# Fitting a nanobody to a DUF6953 family protein

An exposed tryptophan and leucine offer a binder something oily to cover, but on this target they sit among amides and charged side chains. The chemical problem is to cover the nonpolar surface while giving its polar neighbors partners to replace the water they lose.

The target is a DUF6953 family protein from Paenibacillus, possibly a single domain of it: MNAKQVAMWLYNKVLDEEVVFQYHAVREIEEKFGEKFVYINKNGNKAINEKVTKAFREINVEGKVQWDALGYKWVLMLSDDEAEDLLKKL

The starting binder is a 120-residue nanobody: EVQLVESGGGLVQPGGSLRLSCAASGFTSNIYNMAWFRQAPGKEREFVAESFNNGNKRYGASVVGRFTMSRDDSKNTVYLQMNSLRAEDTAVYYCAAAVRVEDDDYTNYWGQGTLVTVSS

Backbone model:
Amino acid sequence: MNAKQVAMWLYNKVLDEEVVFQYHAVREIEEKFGEKFVYINKNGNKAINEKVTKAFREINVEGKVQWDALGYKWVLMLSDDEAEDLLKKL
Amino acid sequence: EVQLVESGGGLVQPGGSLRLSCAASGFTSNIYNMAWFRQAPGKEREFVAESFNNGNKRYGASVVGRFTMSRDDSKNTVYLQMNSLRAEDTAVYYCAAAVRVEDDDYTNYWGQGTLVTVSS
């Protein structure tokens, strides 16, 4: 499992759940993929490894997933048409 | 450092409109997103609206369709147009900004708030 595979997992999680809080993502990544994909930041909190976040930005070229720095979460940014199409599949 | 100053609050009747302004000053070139929050007496702070530097916007469920956020980059100012106001919109409204320090590192700033009262 490499950083790009973990980033793709995170990207797909946001596509699926529409809102993913950072602390949930960090916990799941550590549990599913191991400690090397997380680190302890200067504030003493677990955070996603920078290799994973760099790979995530490269995957997210169309900007469908938006990082919300004030809310500490990723949110899915769909147009009205895309949201309507998604609801029809459900 | 970034300073945020809200203005435009006041007393308005139900069904009325107000426009709030949040002027940003200081090192504003690194602002990643700006947002409006509100807090009614005795309640927790509630998300109202946000605008990202790429143009993306989000609104809280209680205000979608009634409130519109916009920005004037030449003045480093964001606006909150509040229409069809209701008594439950009464609150102190706060402007907030996330300023990027590095790729994944942000510092958050808050204004002191502006009071909106919706009353008959």
């Amino acid at each position: 499992m490499n950083a790009k595979q973990v980033a793709m997992w995170l990207y797909n999680k946001v596509l699926d759940e529409e809102v993913v809080f950072q602390y949930h993502a960090v916990r799941e990544i550590e549990e599913k993929f191991g400690e090397k994909f997380v680190y302890i930041n200067k504030n003493g909190n677990k955070a996603i490894n920078e290799k994973v976040t760099k790979a995530f930005r490269e995957i997210n070229v169309e900007g469908k997933v938006q990082w919300d720095a004030l809310g500490y979460k990723w949110v899915l940014m769909l147009s009205d048409d895309e949201a309507e199409d998604l609801l029809k599949k459900l | 450092e970034v300073q945020l100053v809200e203005s435009g609050g006041g007393l308005v009747q139900p069904g009325g409109s107000l426009r709030l302004s949040c002027a940003a000053s200081g090192f504003t070139s690194n602002i990643y997103n700006m947002a409006w929050f509100r807090q009614a007496p005795g309640k927790e702070r509630e998300f109202v609206a946000e605008s990202f530097n790429n143009g993306n916007k989000r609104y809280g469920a209680s205000v979608v369709g009634r409130f519109t956020m916009s920005r004037d980059d030449s003045k480093n100012t964001v606006y909150l147009q509040m229409n069809s106001l209701r008594a439950e919109d009464t609150a102190v409204y706060y402007c907030a900004a996330a300023v990027r320090v590095e790729d994944d590192d942000y510092t958050n700033y808050w204004g002191q708030g502006t009071l909106v009262t919706v009353s008959s």

All structures and binding effects here are computed, and none has been tested experimentally. Numbering is sequential along each chain and follows no antibody scheme.

Initially, the nanobody's CDR1 and CDR3 loops meet target Trp67, Ala69 and Leu70. CDR2 lies against target Gln66, Asp68 and Met77, while CDR3 also reaches the helix bearing target Thr53 and Arg57. Each variant is built on and compared with the reference, the best design so far. Mutations always refer to the binder.

## Y32F, A96L and D104G

Do these mutations undermine the reference's hold on the target?

Result: Yes, predicted binding falls sharply. In the reference, binder Tyr32 hydrogen-bonds to target Gln66 and the Trp67 backbone, and Asp104 forms a salt bridge with target Arg57. Phenylalanine lacks the hydroxyl, glycine lacks the charge, and leucine adds bulk beside target Leu70. No reliable pose emerges to separate these effects.

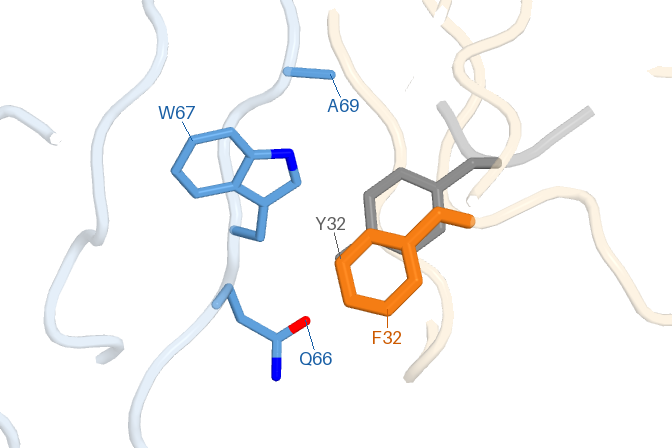
Y32F beside target Gln66, Trp67 and Ala69, with the old side chain gray, the new one orange and target residues blue. Here and below, any dashes link polar atoms that lie close in one sampled model; some don't hold up in repeat predictions, and the text doesn't count them.

## Y32I, N56L and Y106R

Would this trio be worth keeping?

Result: No, modeled binding declines steeply. Binder Tyr32 and Tyr106 both rest on target Trp67 and Ala69, and this variant removes both rings. Leucine also cannot reproduce the hydrogen bond from binder Asn56 to target Gln66. The new contacts are uncertain.

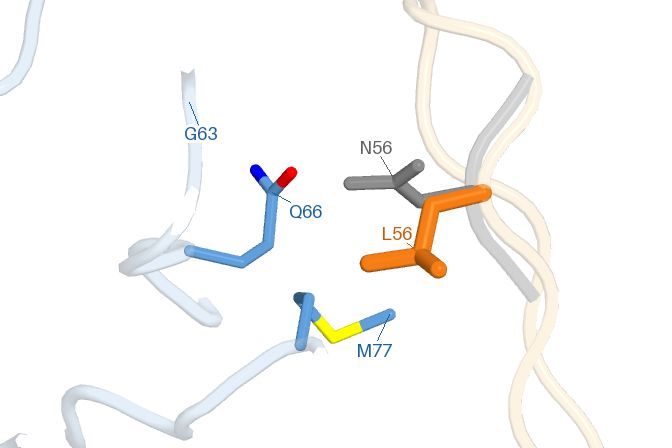
N56L overlaid on the reference pose, near target Gly63, Gln66 and Met77.

## F52N, N56I and A96Y

Would this variant be preferred for engaging the target?

Result: No, the reference is predicted to bind far better. Binder Phe52 loses the ring that covers target Gln66 and Asp68, Asn56 loses its amide, and Ala96 grows considerably beside target Leu70. Crowding is plausible, but there is no dependable pose to check.

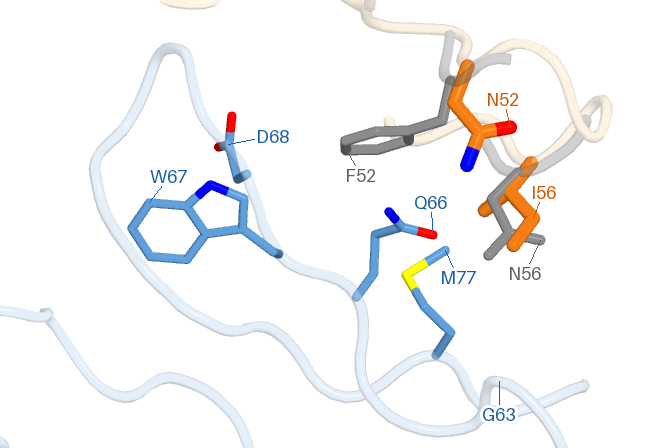
F52N and N56I overlaid on the reference pose, with target Gln66, Asp68 and Met77.

## N33Q and D104Y

Could this pair cost the binder some grip?

Result: No, the predicted grip tightens. Binder Asn33 only leans on target Leu70. Glutamine, one carbon longer, keeps that contact and adds hydrogen bonds to target Asp68 and the backbone of Ala69 and Leu70.

Binder Tyr104 trades aspartate's bonds with target Thr53 and Arg57 for packing against Thr53, Trp67 and Trp74, a surface that plausibly suits a ring. Binder Asp103 takes over the Thr53 hydrogen bond, and Glu102 gains one to target Tyr39. Either mutation could drive the gain, and both enter the reference.

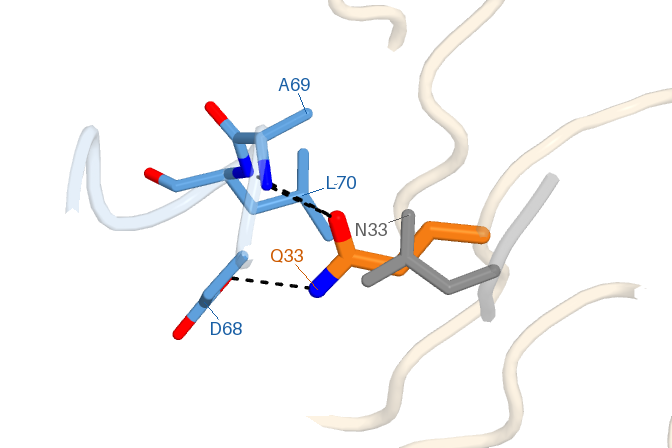
N33Q beside target Asp68, Ala69 and Leu70.

## E50R, Y104E and Y106K

Do these charged substitutions undermine the interface?

Result: Yes, the model predicts a large loss. E50R looks sensible on paper, since binder Glu50 sits near the similarly negative target Asp68. However, the other mutations replace two rings touching target Trp67 with charges that are costly to bury. With no credible pose, the merit of E50R remains unknown.

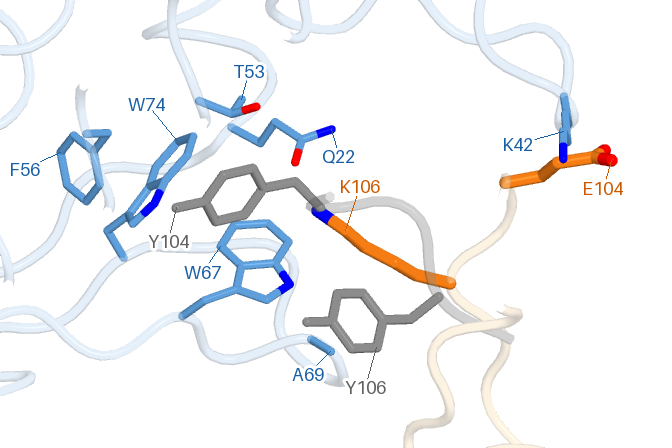
Y106K and Y104E overlaid on the reference pose, near target Thr53, Trp67, Ala69 and Trp74.

## T28I and N56H

If adopted, would these two earn their place?

Result: No, predicted binding declines. Binder position 28 makes no lasting contact either way. His56 stays against target Met77 but loses asparagine's hydrogen bond to Gln66. Farther off, binder Glu102 and Asp103 release target Tyr39 and Thr53, so the cost may be spread across loops.

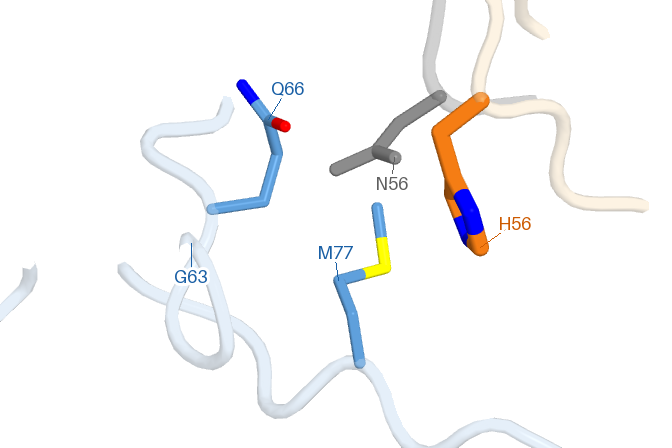
N56H near target Gly63, Gln66 and Met77.

## F52G and Y104W

Would this pair be favored over the reference?

Result: No, the reference is far ahead in predicted binding. Glycine removes the binder side chain lying on target Gln66 and Asp68, while tryptophan may be too large for tyrosine's place by target Trp67 and Trp74. The pose is too uncertain to confirm either explanation.

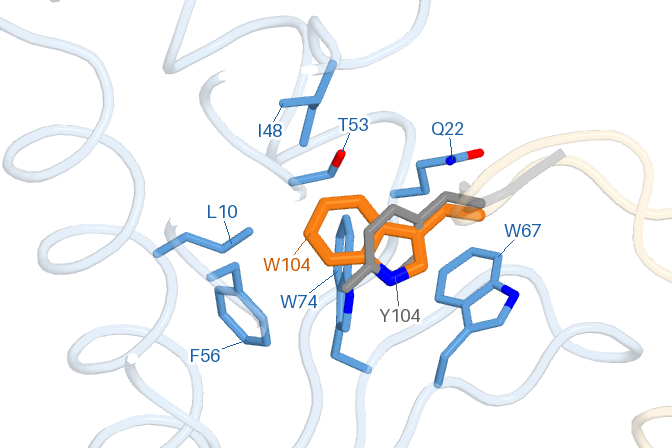
Y104W among target residues including Thr53, Phe56, Trp67 and Trp74.

## Y32Q, N56K and V101E

Could these mutations weaken the binder's grip?

Result: Yes, the modeled grip loosens greatly. Binder Gln32 keeps none of tyrosine's contacts with target Gln66, Trp67 and Ala69, suggesting that polarity alone is insufficient here. Lys56 touches target Met77 but no longer bonds to Gln66. Glu101 contacts target Lys42 more than valine does, while binder Glu102 loses its bond to target Tyr39.

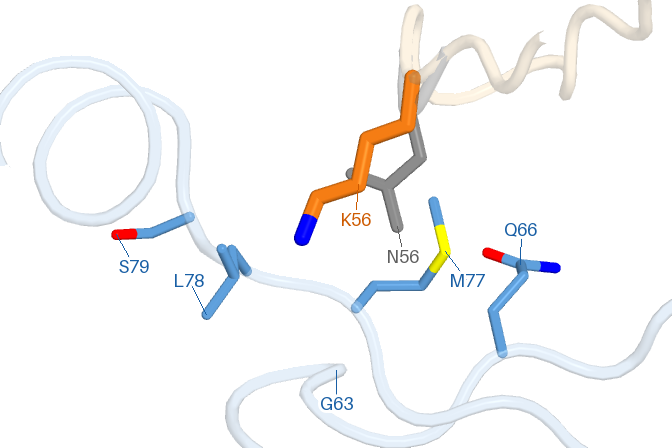
N56K with target Gly63, Gln66 and Met77.

## N56R, Y104G and Y106F

Does this set undermine what the reference does well?

Result: Yes, predicted binding weakens. Binder Arg56 exchanges the hydrogen bond to target Gln66 for one to the Gly63 backbone, and Phe106 preserves the packing on target Trp67 and Ala69. Gly104 abandons target Thr53, Trp67 and Trp74, and binder Glu102 and Asp103 lose their hydrogen bonds. The emptied space at 104 is a likely contributor.

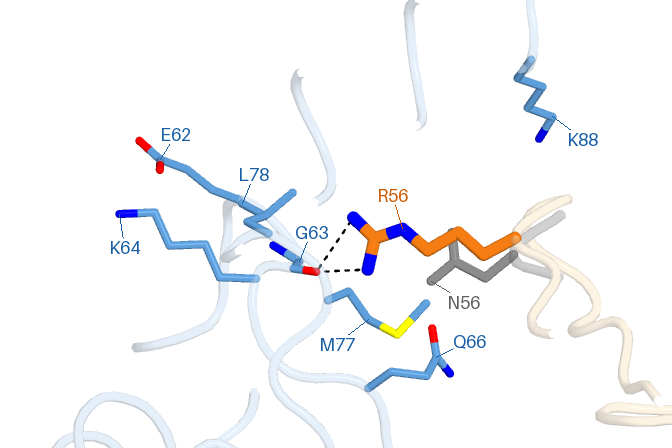
N56R near target Gly63, Gln66 and Met77.

## Y32L, E102F and Y104P

Would these changes be worth adopting?

Result: No, computed binding drops heavily. Two binder tyrosines that touch target Trp67 disappear, and proline restricts the CDR3 backbone. E102F removes a negative charge near target Glu50, but also the group that bonds to target Tyr39. The model cannot place this variant with confidence.

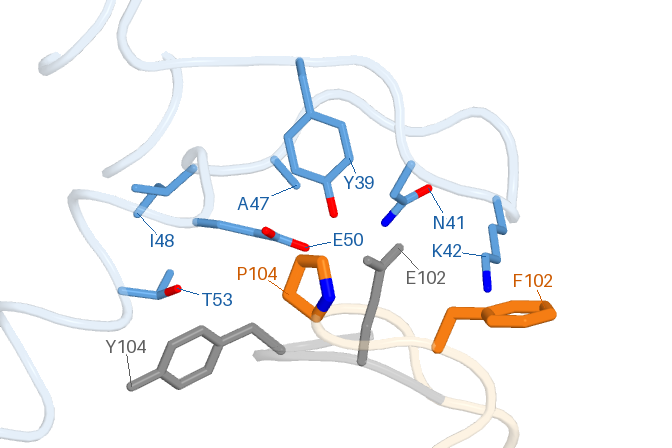
Y104P and E102F overlaid on the reference pose, near target Tyr39, Lys42, Glu50 and Thr53.

## Y32L, N54E and R58I

Would this combination be preferred to the reference?

Result: No, the reference is expected to bind much better. Binder Tyr32 and Asn54 both hydrogen-bond to target Gln66; leucine cannot, and glutamate can only accept such bonds. Isoleucine also gives up binder Arg58's salt bridge with target Asp68. How the replacements settle is unresolved.

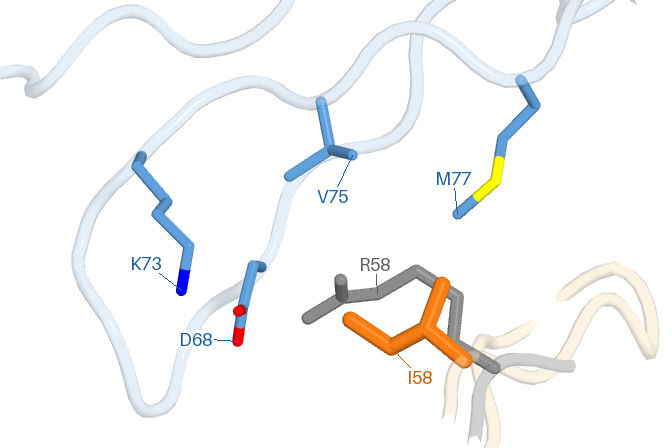
R58I beside target Asp68, Lys73, Val75 and Met77.

## A96V, A97W and V101Q

Could these larger side chains cost some grip?

Result: Yes, the predicted grip slackens. Binder Val96 touches target Leu70 just as alanine does. Trp97 and Gln101 lose their predecessors' glancing contacts with target Leu70 and Lys42, respectively. The extra bulk finds no new partner, though such small contact changes do not really explain the decline.

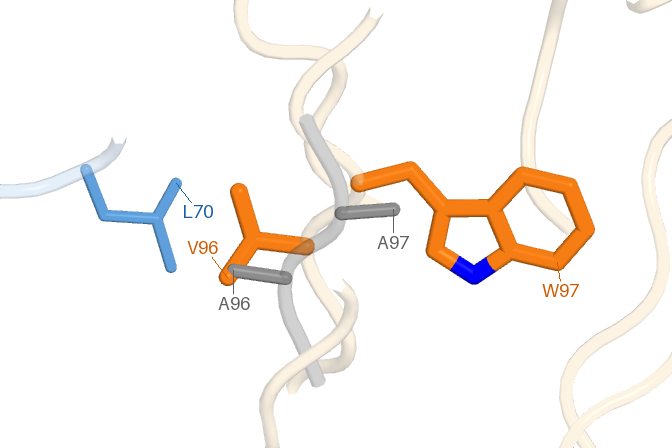
A96V and A97W near target Leu70.

## N30S, D105E and N108H

Do these mutations undermine the existing fit?

Result: No, they are predicted to improve it. Binder Glu105 reaches farther than aspartate, exchanging contacts with target Asn41 and Asn43 for a salt bridge to Lys42. His108 keeps asparagine's contact with target Leu70, rests against Tyr72 instead of hydrogen-bonding to it, and bonds to the Ala69 backbone. Position 30 has no steady contact before or after.

Binder Tyr104 also gains a hydrogen bond to target Trp74, while Glu102 loses its bond to target Tyr39. The individual contributions cannot be separated, and all three mutations carry forward.

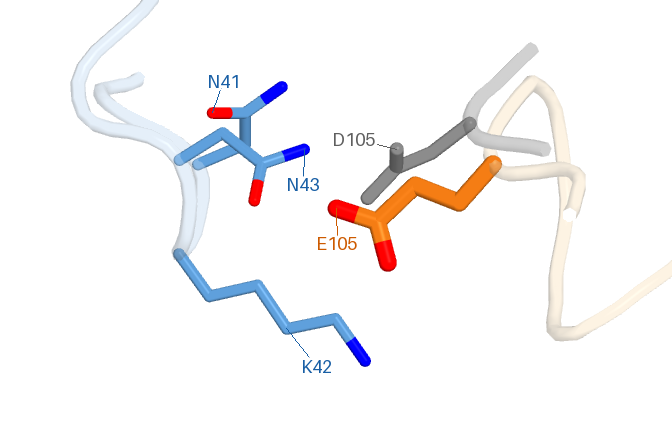
D105E beside target Asn41, Lys42 and Asn43.

## F52W, Y104R and Y106R

Would this set be worth retaining?

Result: No, predicted binding deteriorates badly. Two arginines replace the binder tyrosines on target Trp67. Arginine can stack on tryptophan, but neighboring positive charges may be hard to accommodate. Trp52 also adds bulk by target Gln66 and Asp68. No trustworthy pose is available to test these ideas.

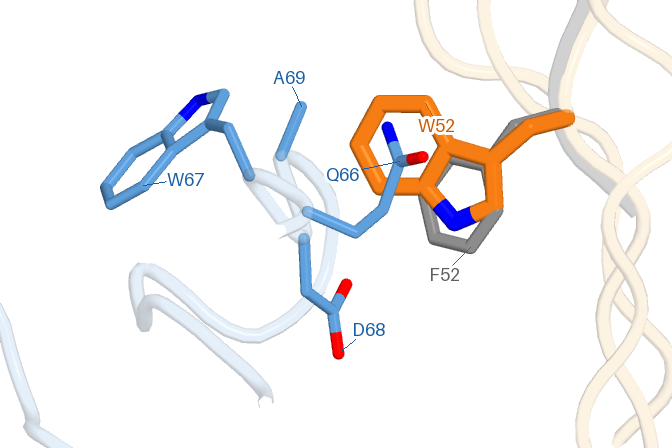
F52W overlaid on the reference pose, beside target Gln66, Trp67, Asp68 and Ala69.

## Y32W, A97F and E105D

Would this variant be the better choice for binding?

Result: No, the model strongly favors the reference. Binder Trp32 retains tyrosine's contacts with target Trp67 and Ala69 but misses the hydrogen bond to Gln66. Asp105 gives up the salt bridge with target Lys42 and returns to Asn43, while Phe97, like alanine, only grazes target Leu70. Binder Tyr104 also loses its bond to target Trp74. These polar losses may add up.

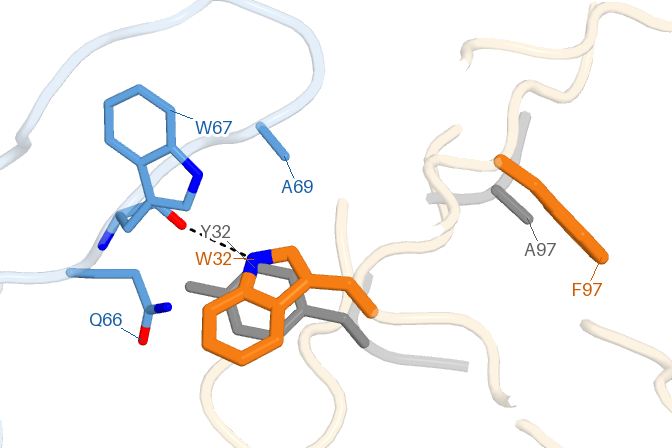
Y32W and A97F, shown with target Gln66, Trp67 and Ala69.

## F52I, N56H and R58S

Could reworking CDR2 this way cost some grip?

Result: No, the modeled grip strengthens. Binder Ile52 keeps phenylalanine's contact with target Gln66 but leaves Asp68. His56 rests on Gln66, giving up asparagine's hydrogen bonds and its contact with target Met77. Ser58 makes no steady contact, losing arginine's salt bridge with target Asp68 but also its possible repulsion from Lys73.

Elsewhere, binder Ala98 gains contact with target Ala69 and Glu102 engages target Tyr39 and Asn41, although Tyr104 loses its Trp74 hydrogen bond. A trimmer CDR2 may let CDR3 settle better, but the contacts do not clearly explain the gain. All three mutations join the reference, including N56H, which fared differently alongside T28I.

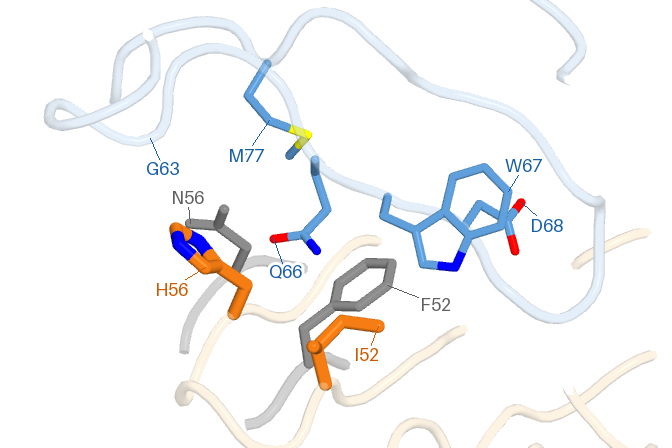
N56H and F52I near target Gln66, Asp68 and Met77.

## Y104F and Y106R

Does this pair undermine the reference's binding?

Result: Yes, the predicted loss is large. Phe104 removes only a hydroxyl, whereas Arg106 replaces the binder ring on target Trp67 and Ala69 with a charge. Arginine is the likelier culprit, since every variant with a positive residue at 106 fares poorly, but neither mutation is isolated and the pose is unreliable.

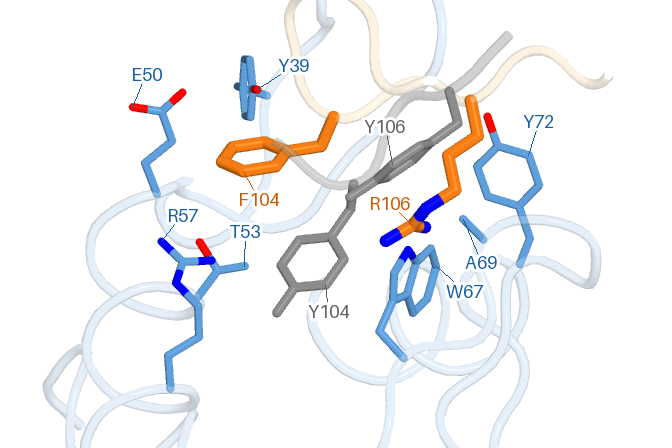
Y104F and Y106R overlaid on the reference pose, near target Thr53, Trp67, Ala69 and Tyr72.

## Y32E, N54P and A98M

Would these mutations be worth carrying forward?

Result: No, modeled binding falls a long way. Glutamate replaces the binder ring on target Trp67 with a charge, and proline removes the amide bonded to target Gln66. Methionine may crowd binder Ala98's spot against target Ala69 and Leu70. No convincing bound arrangement emerges.

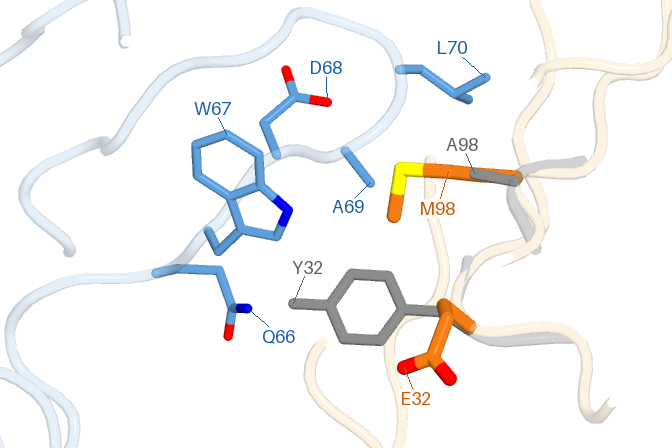
A98M and Y32E beside target Gln66, Trp67, Ala69 and Leu70.

## Y32R and A96T

Would this variant be preferred for holding the target?

Result: No, the reference has much stronger predicted binding. Arginine can donate hydrogen bonds, but may not match binder Tyr32's fit against target Gln66, Trp67 and Ala69. Threonine puts a polar branch beside target Leu70. Without a well-defined pose, both explanations remain tentative.

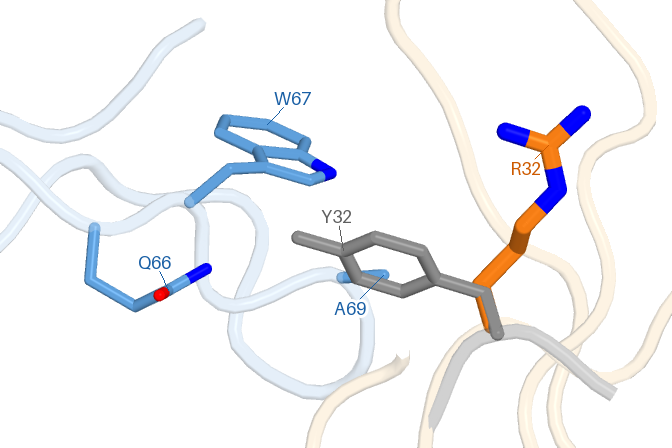
Y32R beside target Gln66, Trp67 and Ala69.

## What this target wants from a binder

The best design combines N30S, N33Q, F52I, N56H, R58S, D104Y, D105E and N108H. It is predicted to bind far better than the start, with a confidently modeled interface.

Its sequence is: EVQLVESGGGLVQPGGSLRLSCAASGFTSSIYQMAWFRQAPGKEREFVAESINNGHKSYGASVVGRFTMSRDDSKNTVYLQMNSLRAEDTAVYYCAAAVRVEDYEYTHYWGQGTLVTVSS

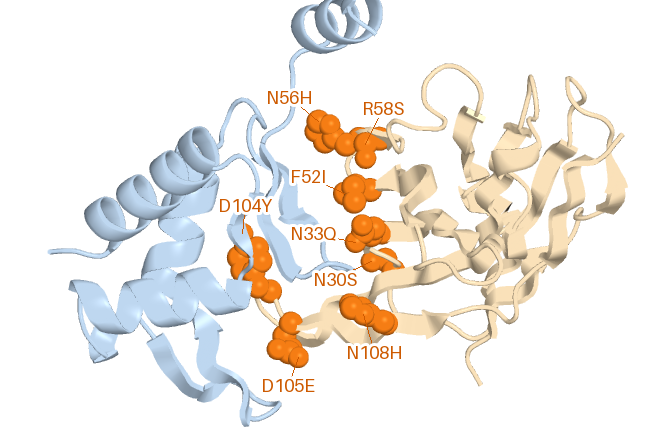
The final complex, with the target pale blue, the binder pale orange and side chains that differ from the start as orange spheres.

Because mutations always come in groups, these lessons are inferences. The predictions favor binder tyrosines at 32, 104 and 106 around target Trp67. Tyr32 combines packing with two hydrogen bonds, and every variant replacing it fares far worse. Phenylalanine preserves the packing at 106, though in a variant that loses overall.

Around target Ala69 and Leu70, the models favor small alanines at binder 96 and 98, with Gln33 and His108 bonding to the exposed target backbone. Target Gln66 takes a hydrogen bond from binder Asn54 and packing from Ile52 and His56, while the salt bridge from position 58 appears dispensable in that setting.

Acidic CDR3 residues serve the polar rim. In the final model, binder Glu102 bonds to target Tyr39, Asp103 to target Thr53 and Arg57, and Glu105 to target Asn41, Asn43 and Asn45 in place of its earlier Lys42 salt bridge.

The predictions argue against enlarging binder positions 96 to 98, stripping away the rings around target Trp67, or replacing them with charges.